Mutations in an antibody Fv directed at an ABM domain-containing protein

The target was an ABM domain-containing protein from the Terrabacteria group, possibly a single domain of it: MKFIQVMEFKSTIEEAQKGLEEYIEVAGSKTTARVVTICVDRDDPETIIQIIEFDSYESAMQNNELDETQESSSEHEENVGSVTFRNLDVAGVYEL

The starting antibody Fv had these heavy and light chains: VH: QVQLVQSGAEVKKPGSSVKVSCKASGGTDALNAVSWVRQAPGQGLEWMGGINRQKVIKNYAQKFQGRVTITADESSAYMELSSLRSEDTAVYYCATPDPGLSYLVFAYWGQGTLVTVSS VL: DIQMTQSPSTLSASVGDRVTITCRASQNIKGRLAWYQQKPGKAPNLLIYKASTLQTGVPSRFSGSGSGTEFTLTISSLQPDDLATYYCQQYRRRATFGQGTKVEVK

Modelled complex:
């Protein structure tokens, strides 16, 4: 079952994109993340949402155990403070 | 205010396993992140591993990889160490961060659990 | 793993002295360093995180500094309550403690 991890935190989109791009560079082919969509809330420009897609919950756990992910996550939380996570099993995908 | 209460002291034989528990009071989210740190008599502190349930993180120190299992739910955390040796005699602590900090910054500590491994 | 080396291993000081403990990392840990105090028979207490940020409730005589690979914990005026063993700990990649520094009365 595909798995999605959603992150919500306060930042500027510029700083959030920089952090994500640095992680991608360092993690390279080691990451098990398939797609990362980074958004800014239209009504609250300091609210950033990152949507991370994985093939499974186990794939996400493997990614989150990587040294590169651990280092990035630790630095990110100390820079922005509170990060809210949602851990979602994908029940279906519908194309209209 | 988070308080962590651990299970009681244990005496174990070499080759067996031990499972130490850690219970939290003061909130439903107190054990979203927990680590286990041990201290052999007269020695320093040694991180064994940790879990963050919210972030879907579980990580172990290289030294303990394959022998340690850390699990947690909203009210309890557990550390199981297998294939015990006399060198595993130590006080075992559970520890948690303040909200918003890395799960590896240990703001709250249990009272410790002495595990003695002897023939 | 990232190695953490503290110096000195033991330090003798008088009440009122300025005490400095150093901690060196084997690789760059940026500011991802914490300091703990441990008294005999007790669990450790967090003093400092992010190299220089005091934990709530820690007396202002404690301060931390450094970045990269070199860090210090300073007690500006040693009090009897400060006689303990102090540990640094990196948290950039997993967690690794220094070997500890025991502070004793001269």
């Amino acid at each position: 079952m595909k798995f999605i991890q959603v992150m919500e935190f306060k930042s500027t989109i510029e700083e959030a994109q920089k952090g994500l791009e640095e992680y991608i560079e360092v993690a390279g082919s080691k990451t098990t993340a398939r797609v990362v969509t980074i958004c800014v809330d239209r009504d609250d420009p300091e609210t950033i949402i990152q949507i991370i897609e994985f093939d499974s919950y186990e794939s996400a756990m493997q990614n989150n155990e990587l040294d590169e992910t651990q280092e990035s996550s630790s630095e990110h939380e100390e820079n922005v403070g509170s990060v809210t996570f949602r851990n979602l099993d994908v029940a279906g995908v519908y194309e209209l | 205010q988070v308080q962590l209460v651990q299970s009681g002291a244990e005496v174990k034989k070499p080759g067996s396993s031990v499972k130490v528990s850690c219970k939290a009071s003061g909130g439903t989210d107190a054990l979203n992140a927990v680590s286990w740190v041990r201290q052999a008599p007269g020695q320093g502190l040694e991180w064994m591993g940790g879990i963050n349930r919210q972030k879907v993180i579980k990580n172990y120190a290289q030294k303990f990889q394959g022998r340690v299992t850390i699990t947690a739910d909203e009210s309890s955390a557990y550390m199981e160490l297998s294939s015990l040796r006399s060198e595993d005699t130590a006080v075992y602590y559970c520890a948690t961060p303040d909200p918003g900090l890395s799960y590896l910054v240990f703001a709250y500590w249990g009272q410790g659990t002495l595990v003695t491994v002897s023939s | 793993d990232i190695q953490m080396t503290q110096s000195p291993s033991t330090l003798s000081a008088s009440v009122g002295d300025r005490v400095t403990i150093t901690c060196r990392a084997s690789q760059n840990i940026k500011g991802r360093l914490a300091w703990y105090q441990q008294k005999p028979g007790k669990a450790p207490n967090l003093l400092i995180y992010k190299a220089s940020t005091l934990q709530t409730g820690v007396p202002s005589r404690f301060s931390g500094s450094g970045s990269g690979t070199e860090f210090t914990l300073t007690i500006s005026s040693l009090q009897p309550d400060d006689l303990a063993t102090y540990y640094c700990q990196q948290y950039r990649r997993r967690a690794t403690f220094g070997q500890g520094t025991k502070v004793e009365v001269k």

The site comprised an acidic, largely helical stretch from Tyr57 to Glu78, with nearby strand residues including Gln5, Phe85 and Asn87. Residues are numbered sequentially along each chain, rather than by an antibody scheme. Antibody residues are marked heavy or light, and unmarked residues belong to the target. All structures and binding effects described here were computed, and none was measured. Each round modified the baseline, meaning the best design up to that point.

1. The first round placed phenylalanine in place of heavy Gln54 and serine in place of heavy Lys55, both in CDR-H2. The glutamine had rested on Phe85 and hydrogen-bonded through backbone to Asn87, while the lysine's contacts included Ser73, Phe85 and a salt bridge to Glu77. The pair was predicted to be harmful and was discarded. No reliable binding arrangement emerged, although serine was presumably too short to replace the lysine's contacts.

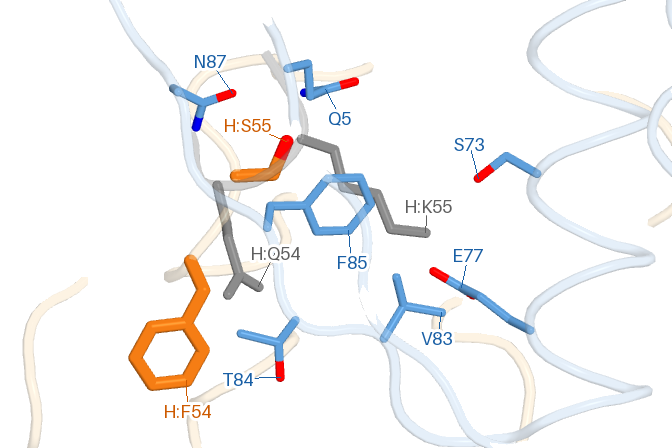
Phenylalanine in place of heavy Gln54 and serine in place of heavy Lys55 near Glu77, Phe85 and Asn87, with old side chains gray, new ones orange and target residues blue. Each close-up shows one of several predicted models, with close polar atoms joined by dashes; the text follows the consensus of the predictions, so the two can differ.

2. In CDR-H3, glutamate was put in place of heavy Gly100, which had grazed Glu77 and Gly81, and aspartate in place of heavy Ser102, which had grazed Ser74 and Glu78. The variant scored about level with the baseline, which was retained. The glutamate only brushed Ser82, and the aspartate lay near the like charge of Glu77, apparently at little net cost.

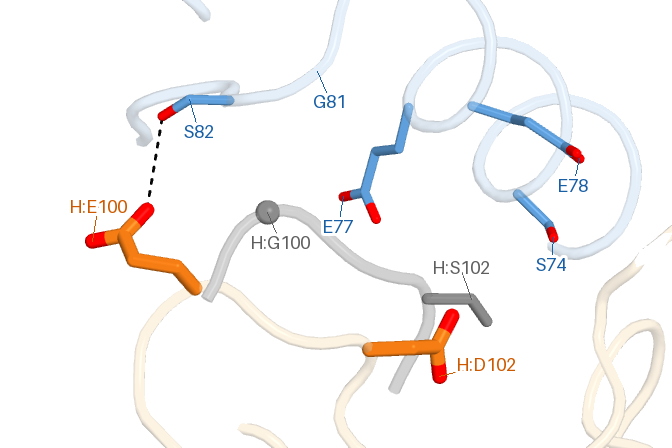
Glutamate in place of heavy Gly100 and aspartate in place of heavy Ser102, near Glu77, Glu78 and Ser82.

3. CDR-L3 received tryptophan in place of light Tyr91, a hydrogen-bond partner of Glu78, and glutamine in place of light Arg94, which had formed a salt bridge with Asp67. The design came out behind in the prediction and was dropped. Its placement was too uncertain to interpret, but losing either the hydroxyl or the charge could have mattered.

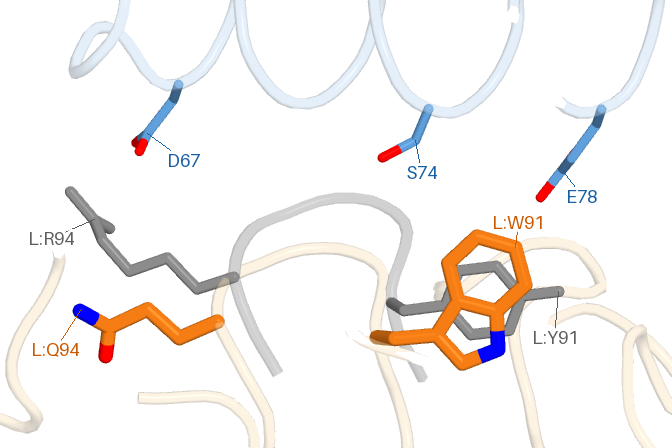
Tryptophan in place of light Tyr91 and glutamine in place of light Arg94, with Asp67, Ser74 and Glu78.

4. Arginine in place of heavy Lys55, the partner of Glu77, was combined with tyrosine in place of the marginally engaged heavy Ser102. Together they were predicted to strengthen binding, and both entered the baseline. The arginine kept the salt bridge, the Phe85 packing and the backbone hydrogen bonds to Gln5 and Asn64, but not the bond to Ser73. The tyrosine lay against Ser73, Ser74 and Glu77, while light Arg92 and light Arg94 gained backbone hydrogen bonds to Ser74 and Gln70, respectively. Fuller coverage of the helix may explain the gain, though neither mutation was tested alone.

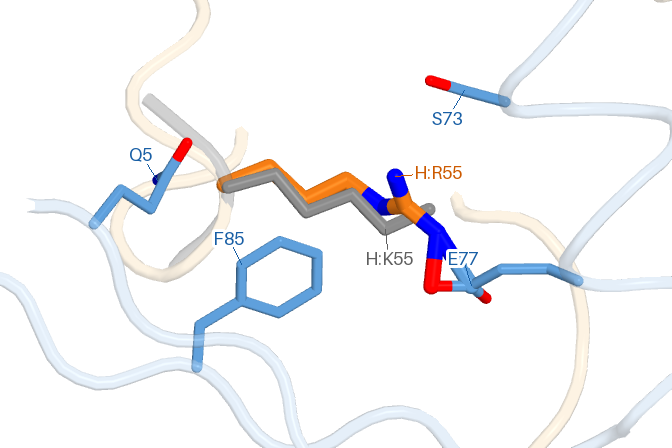
Arginine in place of heavy Lys55, with Gln5, Ser73, Glu77 and Phe85.

5. Lysine was introduced in place of heavy Leu101, which had only skimmed Glu77, and asparagine in place of heavy Tyr102, which had covered Ser73, Ser74 and Glu77. The variant scored below the baseline and was set aside. The lysine remained peripheral, the asparagine hydrogen-bonded to Ser74 and Glu77, and light Arg32 lost contacts with Glu75 and Glu78. The new bonds seemingly did not repay the lost packing.

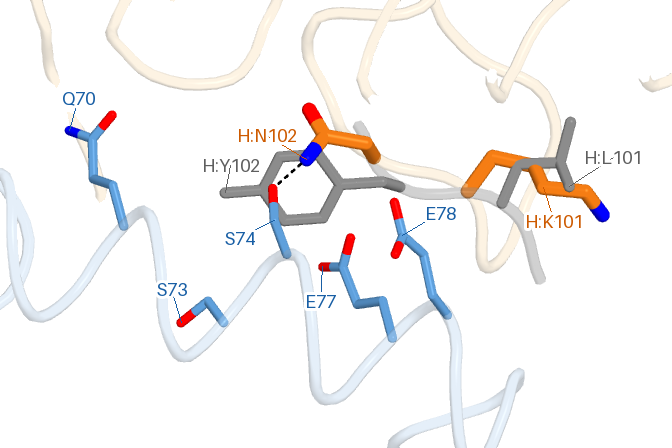
Lysine in place of heavy Leu101 and asparagine in place of heavy Tyr102, near Ser73, Ser74 and Glu77.

6. This round paired valine in place of heavy Ile57 with isoleucine in place of light Arg93. The original isoleucine had packed against Asn64, Glu65 and Gln70, and the arginine had touched Gln70 and formed salt bridges with Asp67 and Glu71. The changes were predicted to be harmless but offered no gain, so the baseline stood. Both positions lost Gln70 yet kept their other packing, suggesting that these salt bridges were dispensable.

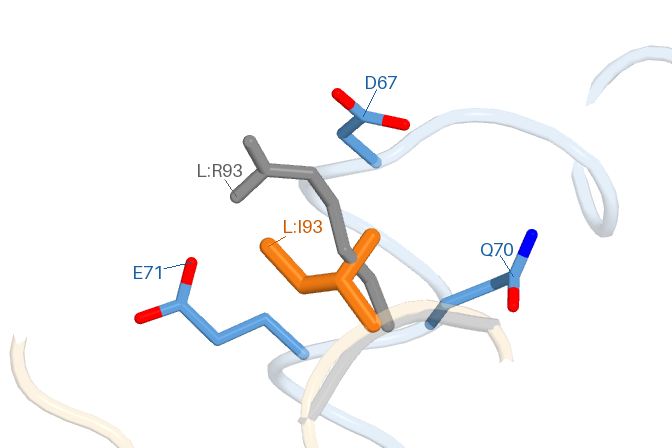
Isoleucine in place of light Arg93, with Asp67, Gln70 and Glu71.

7. Asparagine in place of heavy Tyr102 was next paired with arginine in place of light Tyr91. The heavy tyrosine had lain along Ser73, Ser74 and Glu77, and the light one had both packed against and hydrogen-bonded to Glu78. The combination was predicted to destabilize the complex and was not kept. Both new residues hydrogen-bonded to Ser74, and the arginine formed a salt bridge with Glu78. Charge complementarity apparently could not offset the loss of the rings.

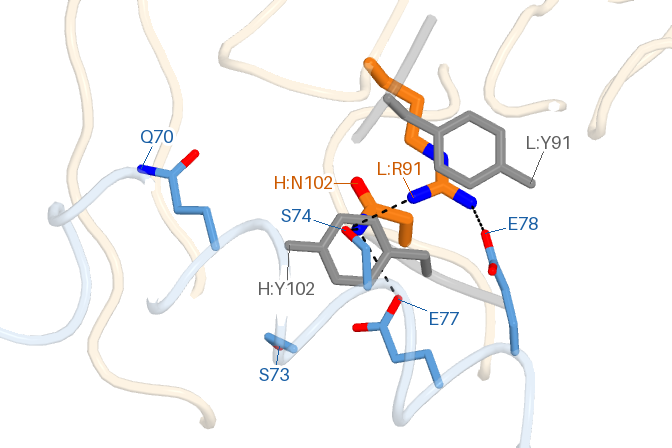
Asparagine in place of heavy Tyr102 and arginine in place of light Tyr91, near Ser74, Glu77 and Glu78.

8. Phenylalanine in place of heavy Tyr102, beside Ser73, Ser74 and Glu77, accompanied tyrosine in place of light Arg32. That CDR-L1 arginine had packed against Ser74, Glu75 and Glu78 and bonded to the helix backbone. The variant scored far below the baseline and was rejected. With no dependable model of the complex, the effect of removing a hydroxyl could not be separated from that of adding a rigid ring.

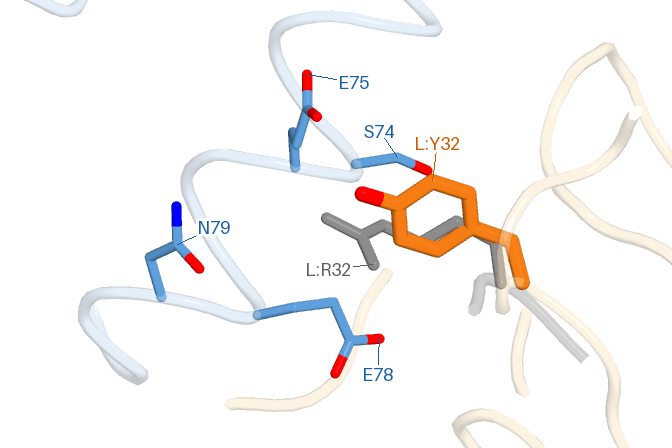
Tyrosine in place of light Arg32, with Ser74, Glu75, Glu78 and Asn79.

9. Leucine in place of light Tyr91, at Glu78, was tested with isoleucine in place of light Arg93, at Asp67, Gln70 and Glu71. These mutations were predicted to weaken binding, leaving the baseline unchanged. The leucine lost Glu78 and merely brushed Ser74, while the isoleucine hardly reached Asp67. Since that isoleucine had been tolerated in round 6, the leucine, which has no hydroxyl to offer Glu78, was the likelier cause.

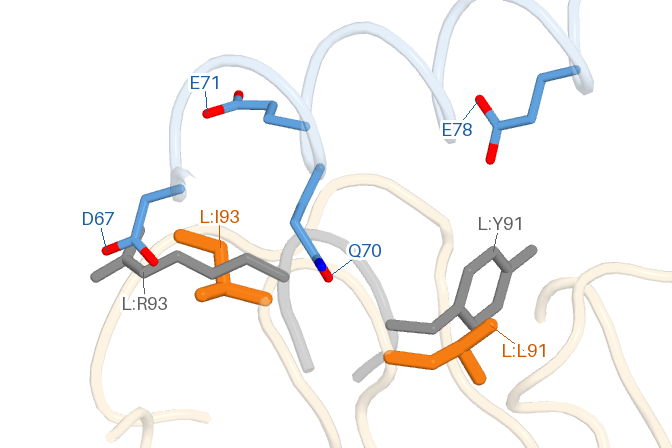
Leucine in place of light Tyr91 and isoleucine in place of light Arg93, near Asp67, Glu71 and Glu78.

10. Methionine was placed at heavy Ile57, whose neighbors had been Asn64, Glu65 and Gln70, and asparagine in place of light Lys30, which had formed a salt bridge with Glu75. The prediction put this design behind, and it was abandoned. The methionine lost Glu65 and the asparagine scarcely met Glu75, so poorer fit, lost charge pairing or both may have contributed.

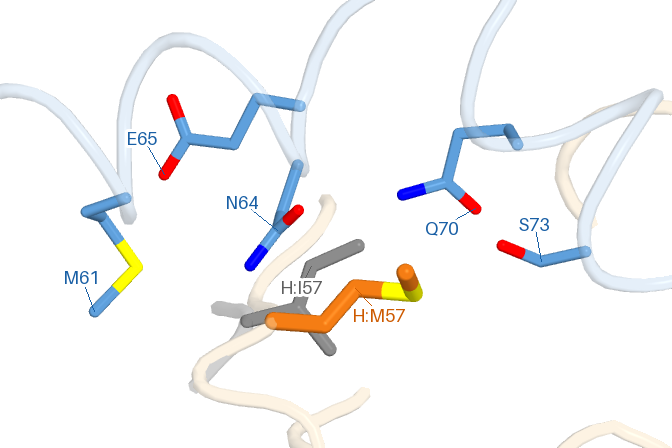
Methionine in place of heavy Ile57, with Met61, Asn64, Glu65 and Gln70.

11. Arginine in place of heavy Lys58, previously in faint contact with Glu65, came with serine in place of heavy Tyr102, which had spanned Ser73, Ser74 and Glu77. The pair was predicted to be harmful and was not adopted. The arginine gained Met61 packing and a Glu65 salt bridge, but the serine only grazed Glu77. Uncovering the helix probably outweighed those additions.

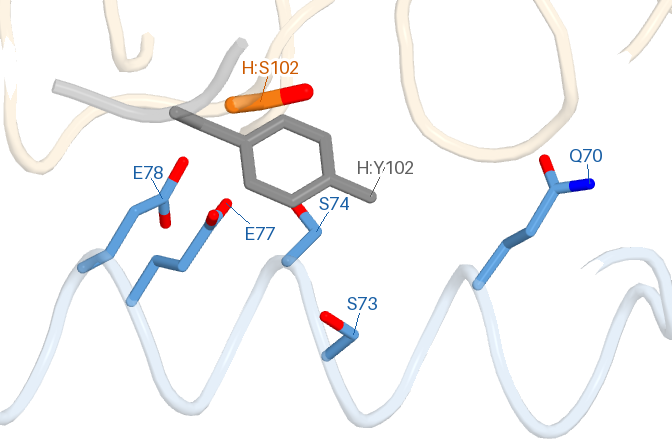
Serine in place of heavy Tyr102, near Ser73, Ser74 and Glu77.

12. Histidine in place of heavy Ile57, against Asn64, Glu65 and Gln70, was combined with methionine in place of light Lys30, the partner of Glu75. The design came out far behind in the prediction and was discarded. It could not be positioned with confidence. As in round 10, it lacked both a branched side chain at heavy 57 and a charge at light 30, leaving the cause ambiguous.

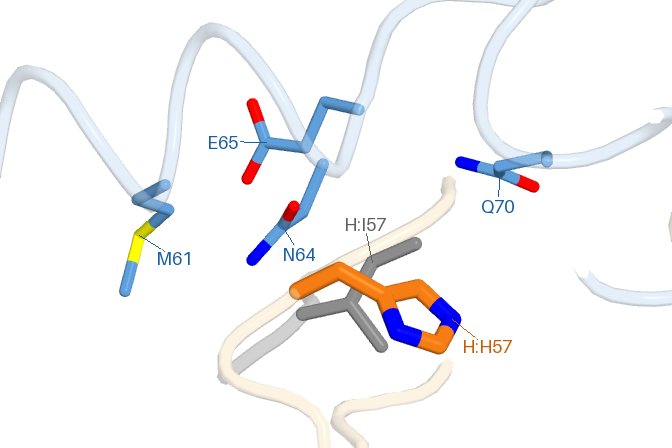
Histidine in place of heavy Ile57, with Met61, Asn64, Glu65 and Gln70.

13. Arginine was tried in place of heavy Tyr102, along Ser73, Ser74 and Glu77, with tryptophan in place of light Lys50. This CDR-L2 lysine had packed against Glu78 and bonded to its backbone. The mutations were predicted to destabilize the complex severely, and the baseline remained. No trustworthy structure resulted, so crowding by the tryptophan and loss of the tyrosine's packing were only possible explanations.

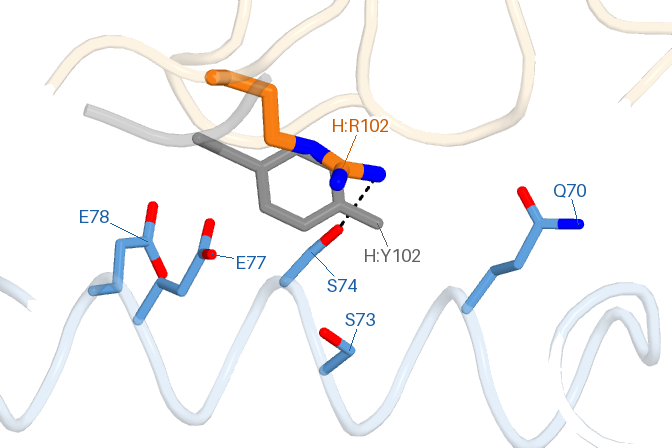
Arginine in place of heavy Tyr102, near Ser73, Ser74 and Glu77.

14. The light chain received glutamine in place of light Arg32, which had engaged Ser74, Glu75 and Glu78, and tyrosine in place of light Arg92, which had a salt bridge to Glu71 and a backbone bond to Ser74. The variant scored far above the baseline and replaced it. The glutamine kept Ser74 and Glu78 but lost Glu75, and the tyrosine kept the Glu71 packing and Ser74 bond without the salt bridge. These contacts did not explain so large a gain. Reduced repulsion among the light chain's many basic residues was one possibility.

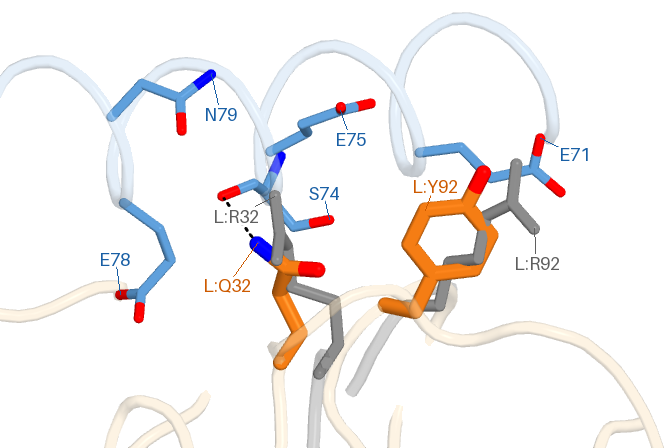
Glutamine in place of light Arg32 and tyrosine in place of light Arg92, near Glu71, Ser74, Glu75 and Glu78.

15. Phenylalanine in place of heavy Ile57, at Asn64, Glu65 and Gln70, was joined by serine in place of heavy Tyr102, at Ser73, Ser74 and Glu77. The pair was predicted to weaken binding greatly and was rejected. The phenylalanine kept the same partners, but the serine made only glancing contacts, and CDR-L3 lost backbone bonds to Ser74 and Gln70. Despite new hydrogen bonds elsewhere, the fit along the helix had probably deteriorated.

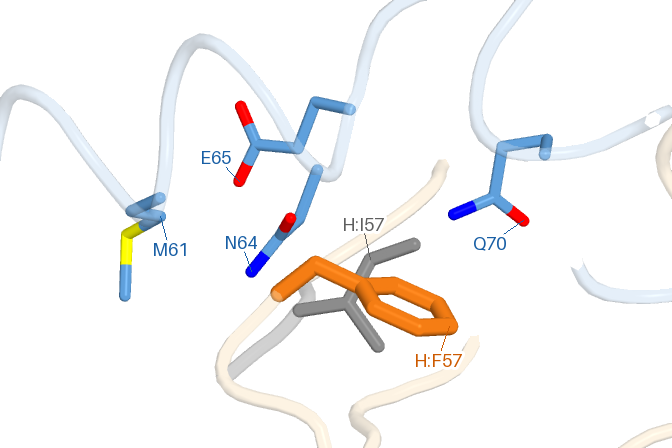
Phenylalanine in place of heavy Ile57, with Met61, Asn64, Glu65 and Gln70.

The best design was that of round 14, carrying heavy Arg55, heavy Tyr102, light Gln32 and light Tyr92. It came out far ahead of the start in the prediction, with a confidently modelled interface.

Its sequence was: VH: QVQLVQSGAEVKKPGSSVKVSCKASGGTDALNAVSWVRQAPGQGLEWMGGINRQRVIKNYAQKFQGRVTITADESSAYMELSSLRSEDTAVYYCATPDPGLYYLVFAYWGQGTLVTVSS VL: DIQMTQSPSTLSASVGDRVTITCRASQNIKGQLAWYQQKPGKAPNLLIYKASTLQTGVPSRFSGSGSGTEFTLTISSLQPDDLATYYCQQYYRRATFGQGTKVEVK

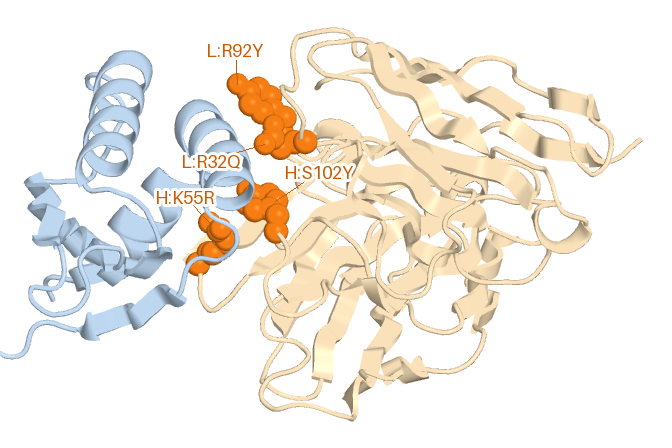
The final complex, with the target pale blue, the binder pale orange and side chains differing from the start as orange spheres.

Because mutations came in pairs, preferences at single positions remained inferences. The predictions favored a long basic residue at heavy 55, reaching Glu77 and Phe85, a branched aliphatic residue at heavy 57, and tyrosine at heavy 102 against Ser73, Ser74 and Glu77. Heavy Val56 covered Tyr57 and Met61 but was never varied. In the light chain, they favored tyrosine at 91 for Glu78, and glutamine at 32 together with tyrosine at 92 around Ser74. Light Lys30, light Lys50 and light Arg94 appeared worth keeping for Glu75, Glu78 and Asp67, whereas the charge at light 93 seemed optional. The predictions argued against shrinking heavy Tyr102, placing rings at heavy 57, light 32 or light 50, and trading packing for extra salt bridges, even on so acidic a surface.